Minibinder mutations against an Amphipoda RING-type E3 ubiquitin transferase

Target sequence: MSSYFSEHDCSGGEVPNHFLDFARLIATGGYWEQVGLQYNDLFGHKPPPPTSRAVIADLETITIDEAGTSQQCPVCLKQYELSEKCHQLPCKHLFHITCVLPWLNKTNSCPMCRHELKTDDEAYEEYKLRKKNEAERKAQLETLHDSMFS

Starting binder: SELEAEEERIVREAEREFEEFVREYKRKPRRSRAELRRAVERIFLKYLGEAKEDEVDFAETVMWIAINYGGQPPRRVARIMRRIVRVFLRKRRQ

A model of the two together, with the target as the first chain:
């Protein structure tokens, strides 16, 4: 079985199901738009920005082979059909195009593992970089502290 | 119009009934998704005349997320139910 059909092993830590539930909600039936619901209605705060248009345009497209027909889309829970085209995210999770694109147009992460994708929102990207640098600096200081007292 | 007035009465009563359910539901230490689904089905049967599976699936999922992940208060959750019932009621009249 090829690696692009494998799911990530998220041992020990449970992936919160609310992102997958939300992805399924917005992918099915069109009721979300008909009712006029907003992310804020459910969560009480502003959503993260959507995935960059360039990133979406560059998503890996996988043509489903015979081995792939034994796998299913995590969003709709339906098996892939032979020769259909699917999107693979950088984290290697695979989805129907029609299931994952509505999600990425509203958010910027994999609904399975929450791997973040780049956005077109410069302020948000700057915030993400700042948070990453702060975490790295804190880890460096903790390492230095531990070496001084060991 | 008389149709609009009847619609408004229906959705406000659905809202009121669902708000009462949510207030009691949120008091429980463990919240059953099955109990939530049954409440949605009851509202749809009473106010729409039927509980179509895809519509119930949608509403149940919305309510589950709003209550358990979003922590939304009963009044706000009930207003979402009012909006859902209004849209689905209008679909039956088309």
């Amino acid at each position: 079985m090829s690696s692009y059909f494998s799911e990530h092993d998220c041992s020990g830590g449970e992936v919160p199901n609310h992102f997958l539930d939300f992805a399924r909600l917005i992918a099915t039936g069109g009721y979300w738009e008909q009712v006029g619901l907003q992310y804020n209605d459910l969560f009480g705060h502003k959503p993260p920005p959507p995935t960059s248009r360039a990133v979406i345009a560059d998503l890996e497209t996988i043509t489903i082979d015979e081995a792939g027909t034994s796998q299913q889309c995590p969003v709709c829970l339906k098996q892939y059909e032979l020769s259909e085209k699917c999107h693979q995210l950088p984290c290697k999770h695979l989805f129907h195009i029609t299931c994952v694109l509505p999600w990425l147009n509203k958010t910027n992460s994999c609904p399975m593992c929450r791997h973040e994708l780049k956005t077109d929102d410069e302020a948000y990207e700057e915030y993400k970089l700042r948070k990453k640098n702060e975490a790295e600096r804190k880890a460096q200081l903790e390492t230095l502290h531990d070496s001084m007292f060991s | 119009s008389e149709l609009e007035a009847e619609e408004e009465r229906i959705v406000r009563e659905a809202e009121r009934e669902f708000e009462e359910f949510v207030r009691e539901y949120k008091r429980k230490p463990r919240r059953s998704r099955a109990e939530l689904r049954r409440a949605v089905e009851r509202i749809f049967l009473k106010y729409l005349g039927e509980a179509k599976e895809d519509e119930v699936d949608f509403a149940e999922t919305v309510m589950w997320i709003a209550i358990n992940y979003g922590g939304q208060p009963p009044r706000r959750v009930a207003r979402i139910m009012r909006r859902i019932v209004r849209v689905f009621l209008r679909k039956r009249r088309q």

Every structure here is computed, and every statement about binding comes from a prediction rather than a measurement.

The first mutant, D54->P in helix 3 of the binder, ranks about the same as its parent, the starting design. D54 hydrogen-bonds to target Y31 and rests against it, whereas proline only grazes that residue. The hydrogen bond appears dispensable, and the parent stays as it is.

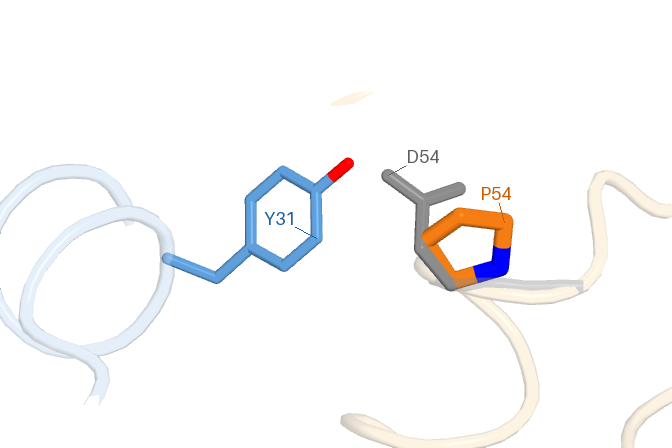
D54->P beside target Y31, with the old side chain in gray, the new one in orange and target residues in blue. Only one of the repeated predictions is pictured each time, with dashes for its possible hydrogen bonds; the text follows the consensus of the predictions, so the two can differ.

Q72->R, in a binder loop, is predicted to be harmless but brings no gain. Q72 lies against target L42. The longer arginine keeps that contact, reaches target G44 and hydrogen-bonds to the backbone of target D41. The extra contacts do not show up in the ranking, and the mutation is not kept.

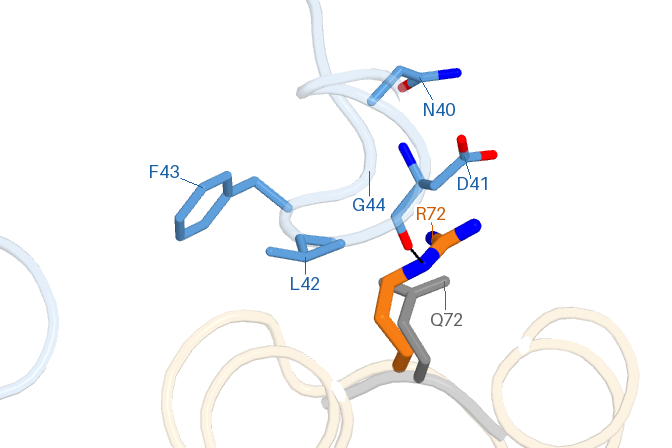
Q72->R with target N40, D41, L42, F43 and G44.

With Y69->S in helix 3, the modelled interaction gets stronger. The tyrosine leans on target H18. Serine instead sits against target A123 and Y124, hydrogen-bonds to target D121 and makes a backbone hydrogen bond with target K46. The whole binder shifts: its F58 and T61 leave target L25, T61 meets target E126, and its R33 trades a salt bridge with target D21 for one with E126. Removing the bulky ring probably lets helix 3 settle against this part of the target. This mutant becomes the parent.

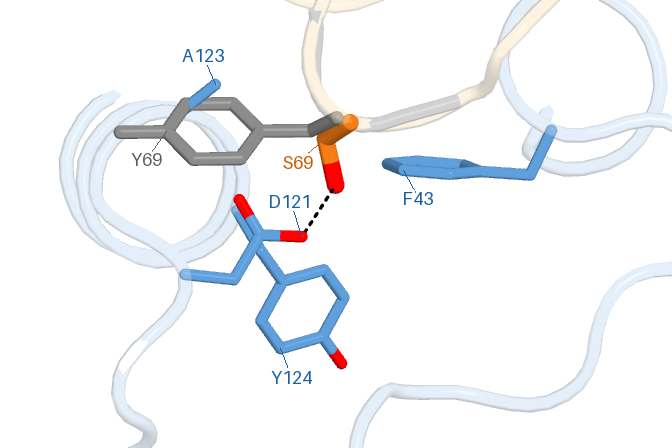
Y69->S with target F43, D121, A123 and Y124.

The double mutant S69->E and G71->K ranks far lower. No reliable pose is predicted, so there are no new contacts to read. Glutamate could crowd the serine's site and repel target D121, while lysine could strain the loop at binder G71, which has no stable target contact. The two effects cannot be separated, and both mutations are dropped.

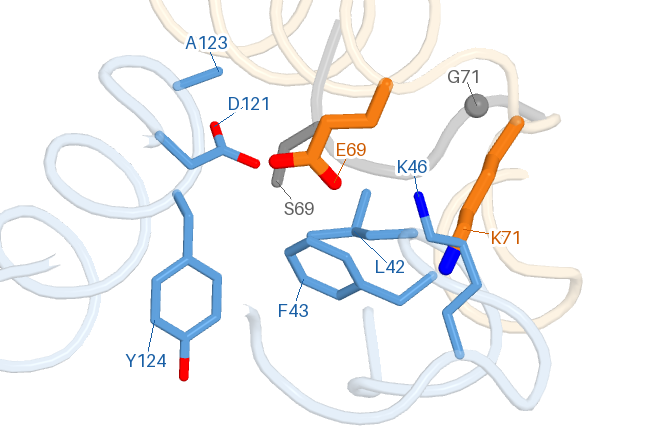
S69->E and G71->K laid onto the parent's pose, near target L42, F43, K46 and D121.

R33->H in helix 2, together with I80->M in helix 4, is predicted to be harmful. Histidine makes no lasting target contact, so the salt bridge to target E126 is gone, although so is the arginine's proximity to the like-charged target R130. Methionine packs against target L37 and D41, which isoleucine only brushes. Helix 3 moves back toward target L25. The lost salt bridge may outweigh the added packing, but neither mutation is tested alone, and neither is kept.

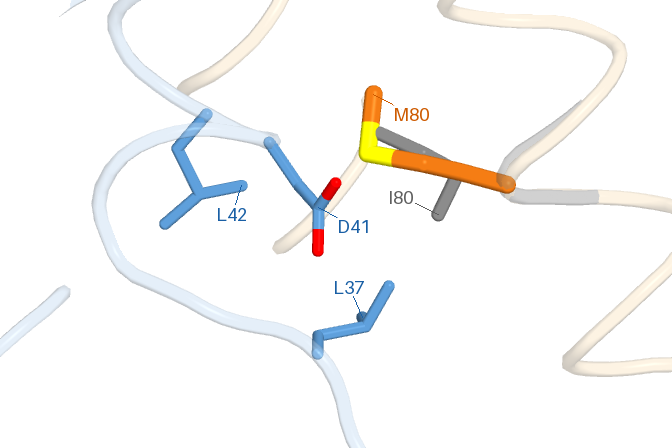
I80->M with target L37, D41 and L42.

Combining S69->F with Q72->M makes the modelled interaction weaker. Phenylalanine lies against target H18 and F43, without the serine's hydrogen bonds. The methionine side chain cannot replace the glutamine's hydrogen bond to the backbone of target F43, and it barely reaches that stretch. The binder returns toward target D21 and L25, as in the starting design, which also has a ring at position 69. The parent is unchanged.

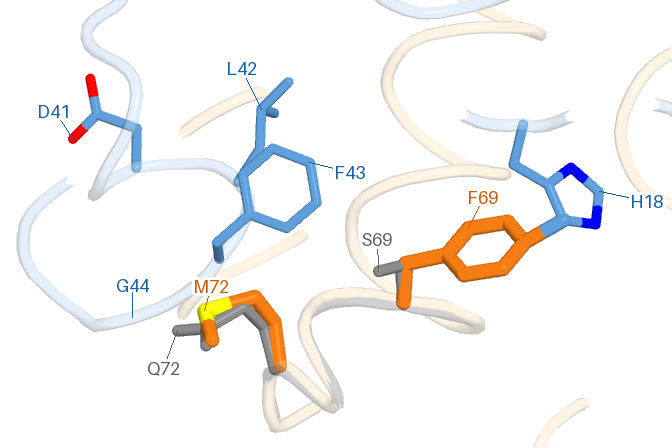
S69->F and Q72->M with target H18, L42, F43 and G44.

D54->P and Q72->R, now made together on the S69 parent, rank higher. Proline again gives up the hydrogen bond to target Y31. Arginine bonds to the backbone of target N40, where glutamine bonds to that of F43, and lies along target L42, F43 and G44. Nearby, binder I65 gains target L42 and E126, and binder S69 leaves target D121, A123 and Y124 while gaining a hydrogen bond to the L42 backbone. Each mutation is neutral alone in the starting design, so the gain may depend on S69 or on the pairing, and neither can take the credit. Both are carried into the new parent.

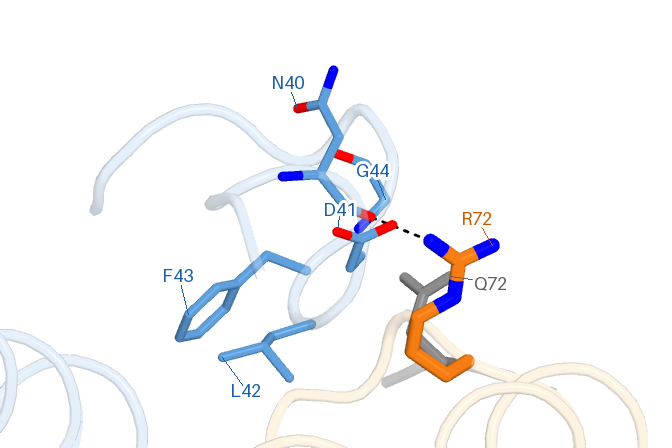
Q72->R with target N40, L42, F43 and G44.

G71->R with F88->Y is predicted to be very damaging. Where the loop glycine just grazes target F43, arginine packs against it and hydrogen-bonds to the target L42 backbone. In helix 4, however, tyrosine loses the phenylalanine's contact with target Y31. The pose shifts, pulling binder F58 and V62 off target L37 and breaking the bond between binder S69 and target K46. The new polar contacts seem a poor trade for this packing, and the pair is discarded.

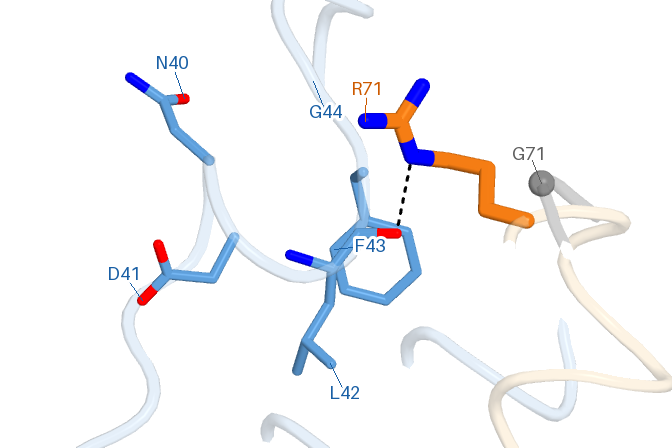
G71->R with target L42, F43 and their neighbors.

F58->Y and S69->D, both in helix 3, rank much worse than the parent. F58 sits in a hydrophobic patch made of target Y31, W32, V35 and L37. Tyrosine keeps the first three but exchanges L37 for target L25. Aspartate lies by target H18 and F43, without the serine's bonds to target L42 and K46, and binder R33 swings back to target D21. Either a hydroxyl in the greasy patch or a charge at position 69 could be responsible, and neither is retained.

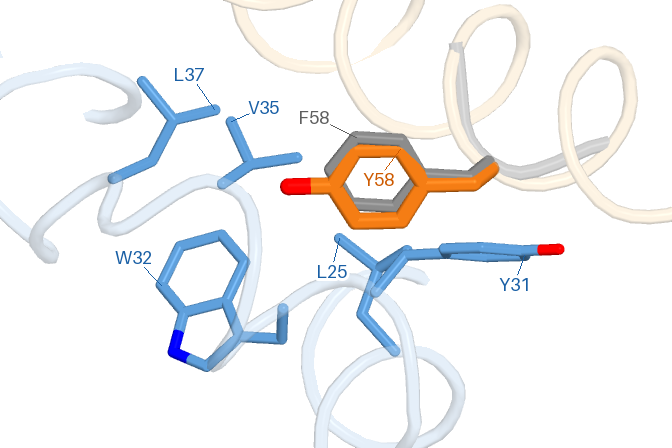
F58->Y with target L25, Y31, W32, V35 and L37.

Restoring the original tyrosine with S69->Y makes the modelled interaction far weaker. The ring packs against target H18 and F43, and the hydrogen bonds to target L42 and K46 disappear. Binder R33 and T61 leave target E126 for D21 and L25, respectively. This single mutation shows that position 69 matters even with P54 and R72 present, probably because a large side chain does not fit the parent's pose. Serine stays.

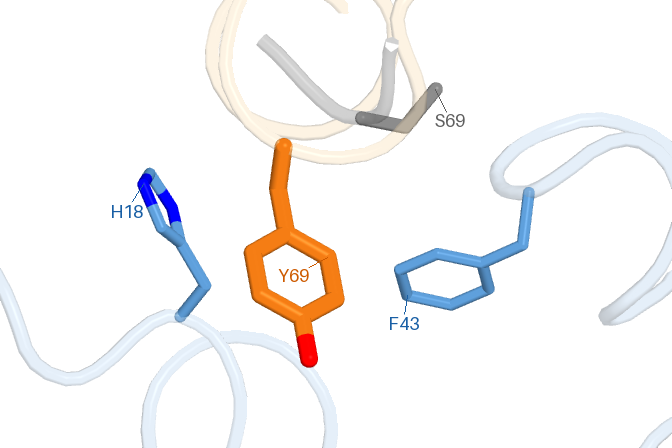
S69->Y with target H18 and F43.

The mutant carrying R33->W and N68->S ranks far lower. Tryptophan cannot form the salt bridge with target E126 and instead rests on target F5, near the N-terminus. Position 68 in helix 3 is marginal either way, brushing target A123 as asparagine and target H18 as serine. In the shifted pose, binder T61 loses target E126 and R130, and binder F58 loses target L37. As with R33->H, this suggests that the arginine helps hold the pose, though a second mutation again clouds the reading. Both are dropped.

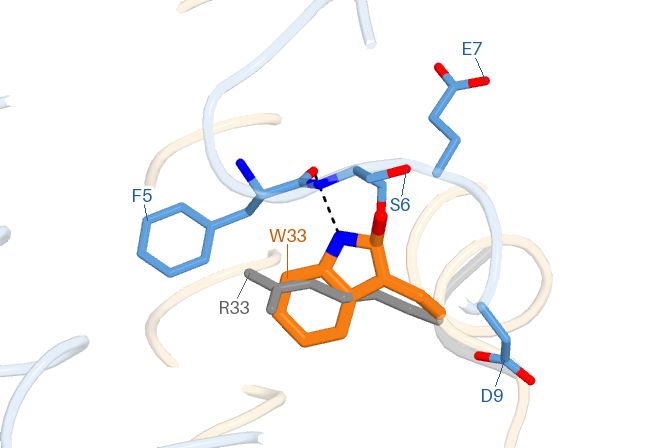
R33->W with target F5, S6, E7 and D9.

P29->A with S69->E is predicted to be harmful. Binder loop position 29 has no steady contact with the target as either residue. Glutamate hydrogen-bonds to target H18 and touches F43, replacing the serine's bonds to target L42 and K46, and the binder again slides toward target D21 and L25. This resembles the other replacements of S69 that yield a pose, although an indirect effect of losing the proline is possible. The parent stands.

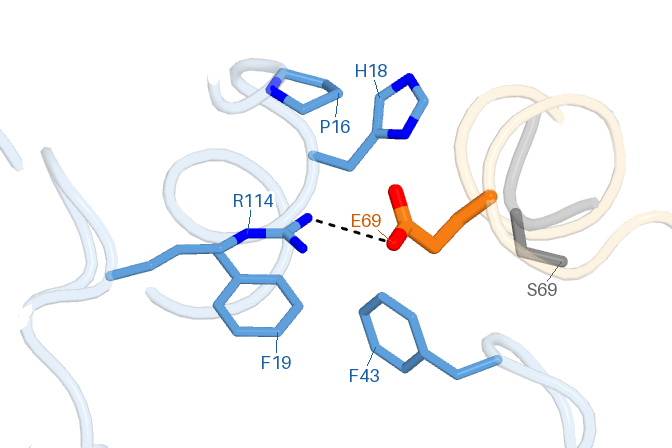
S69->E with target P16, H18, F19 and F43.

W64->K and I65->W, neighbors in helix 3, are predicted to be severely damaging, and the model cannot place the binder with confidence. In the parent, W64 hardly touches target E126, but I65 nestles among target L42, F43, A123, E126 and Y127. Tryptophan may simply be too large for that space, although the lysine could also contribute. Neither is kept.

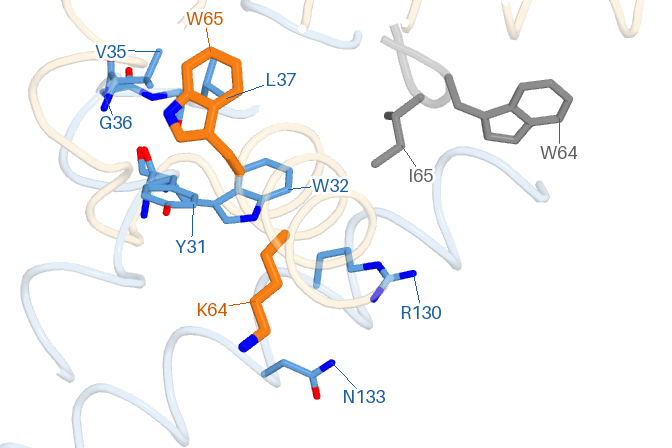
W64->K and I65->W laid onto the parent's pose, with target Y31, W32, V35, L37 and R130.

F88->M on its own ranks lower. Methionine still packs against target Y31, yet the binder shifts, with its R33 and T61 leaving target E126 for D21. The local contact does little to explain this. A rigid, nonpolar ring may brace helix 4 against Y31 better than a flexible chain, so phenylalanine remains.

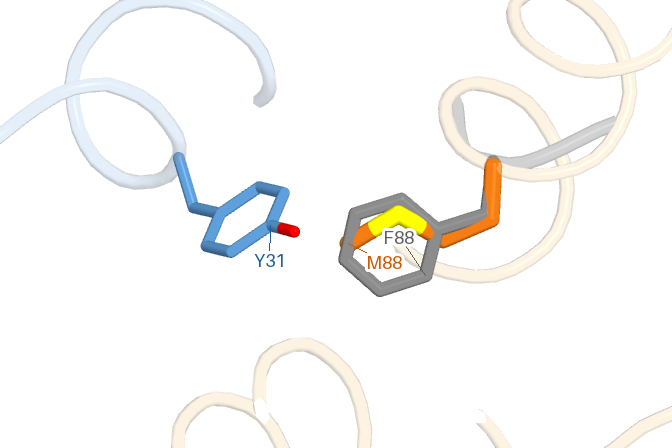
F88->M beside target Y31.

With E55->D and G71->D, the modelled interaction gets weaker. The shorter acid at position 55 in helix 3 hydrogen-bonds to target Y31 instead of packing against it. Aspartate at position 71 grazes target K46 rather than F43, without forming a salt bridge. These small differences do not clearly explain the loss. All three mutants that replace G71 rank lower, hinting that the loop needs glycine's flexibility, but each carries another mutation. This pair is also set aside.

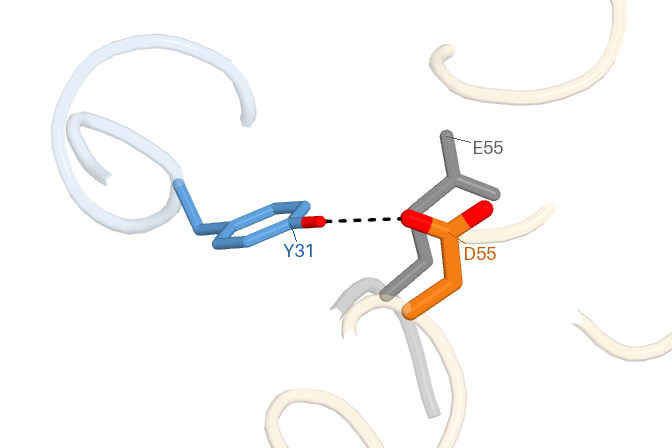
E55->D beside target Y31.

W64->K paired with I65->V ranks worse. Lysine forms a salt bridge with target D21 and lies against target H18. The smaller valine keeps target L42 and F43 and meets D21, but loses target A123, E126 and Y127 as the binder moves toward target L25. Since the same lysine gives a much larger drop alongside W65, extra bulk at position 65 seems more costly than a little trimming. The lysine's own share is unresolved, and the parent is retained.

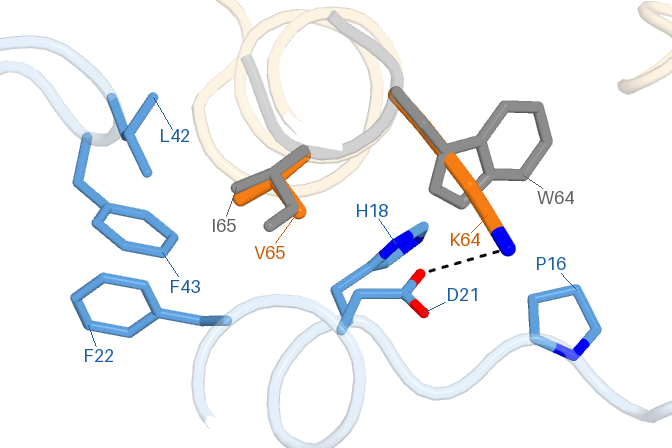
W64->K and I65->V with target H18, D21, F22, L42 and F43.

R83->H and K91->Q, both in helix 4, are predicted to be harmful. R83 hydrogen-bonds to the backbone of target V35 and G36 and forms a salt bridge with target D41. Histidine packs against V35 and L37 but keeps only the V35 bond, while glutamine preserves the lysine's hydrogen bond to target Q34. Binder I84 also loses target V35, and binder F58 loses target L37. Losing the arginine's reach and charge is the likelier cause, though it is not isolated. Neither mutation is kept.

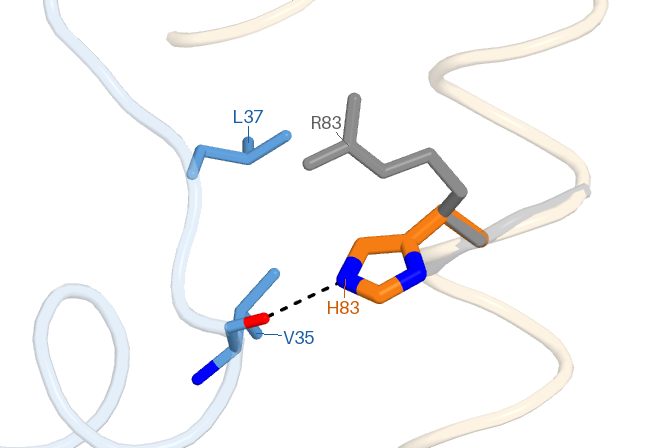
R83->H with target V35 and L37.

The best design carries D54->P, Y69->S and Q72->R. It ranks far higher than the starting binder, and its interface is predicted with confidence.

Final binder: SELEAEEERIVREAEREFEEFVREYKRKPRRSRAELRRAVERIFLKYLGEAKEPEVDFAETVMWIAINSGGRPPRRVARIMRRIVRVFLRKRRQ

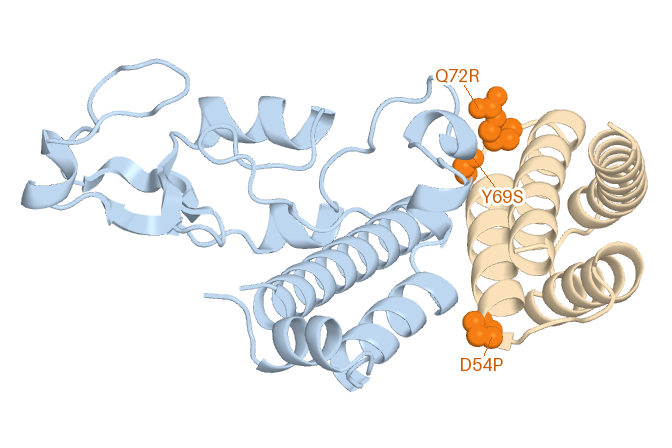
The final complex, with the target in pale blue, the binder in pale orange and the side chains that differ from the start as orange spheres.

Against this target, the predictions favor a hydrophobic core supplied by binder helices 3 and 4. Binder F58 and V62 cover the patch around target W32 and L37, I84 and V87 cover target V35, and F88 meets target Y31, where phenylalanine ranks above methionine. A medium-sized aliphatic residue, isoleucine, suits binder position 65, between target L42, F43 and Y127. The clearest preference is at binder position 69, where a small, uncharged serine can approach target L42 and K46.

Around that core, the predictions favor long, positively charged side chains: binder R33 toward target E126, R83 toward target D41 and the V35 and G36 backbone, and R72 along target N40 to G44, kept together with P54. The evidence for these comes from double mutants and is less firm. The predictions disfavor aromatic or acidic residues at binder position 69 and, more tentatively, bulk at 65, added hydroxyls at 58 and 88, and replacement of G71. Mutations that draw the binder off target E126 and back toward H18, D21 and L25 consistently rank lower, even when they add contacts there.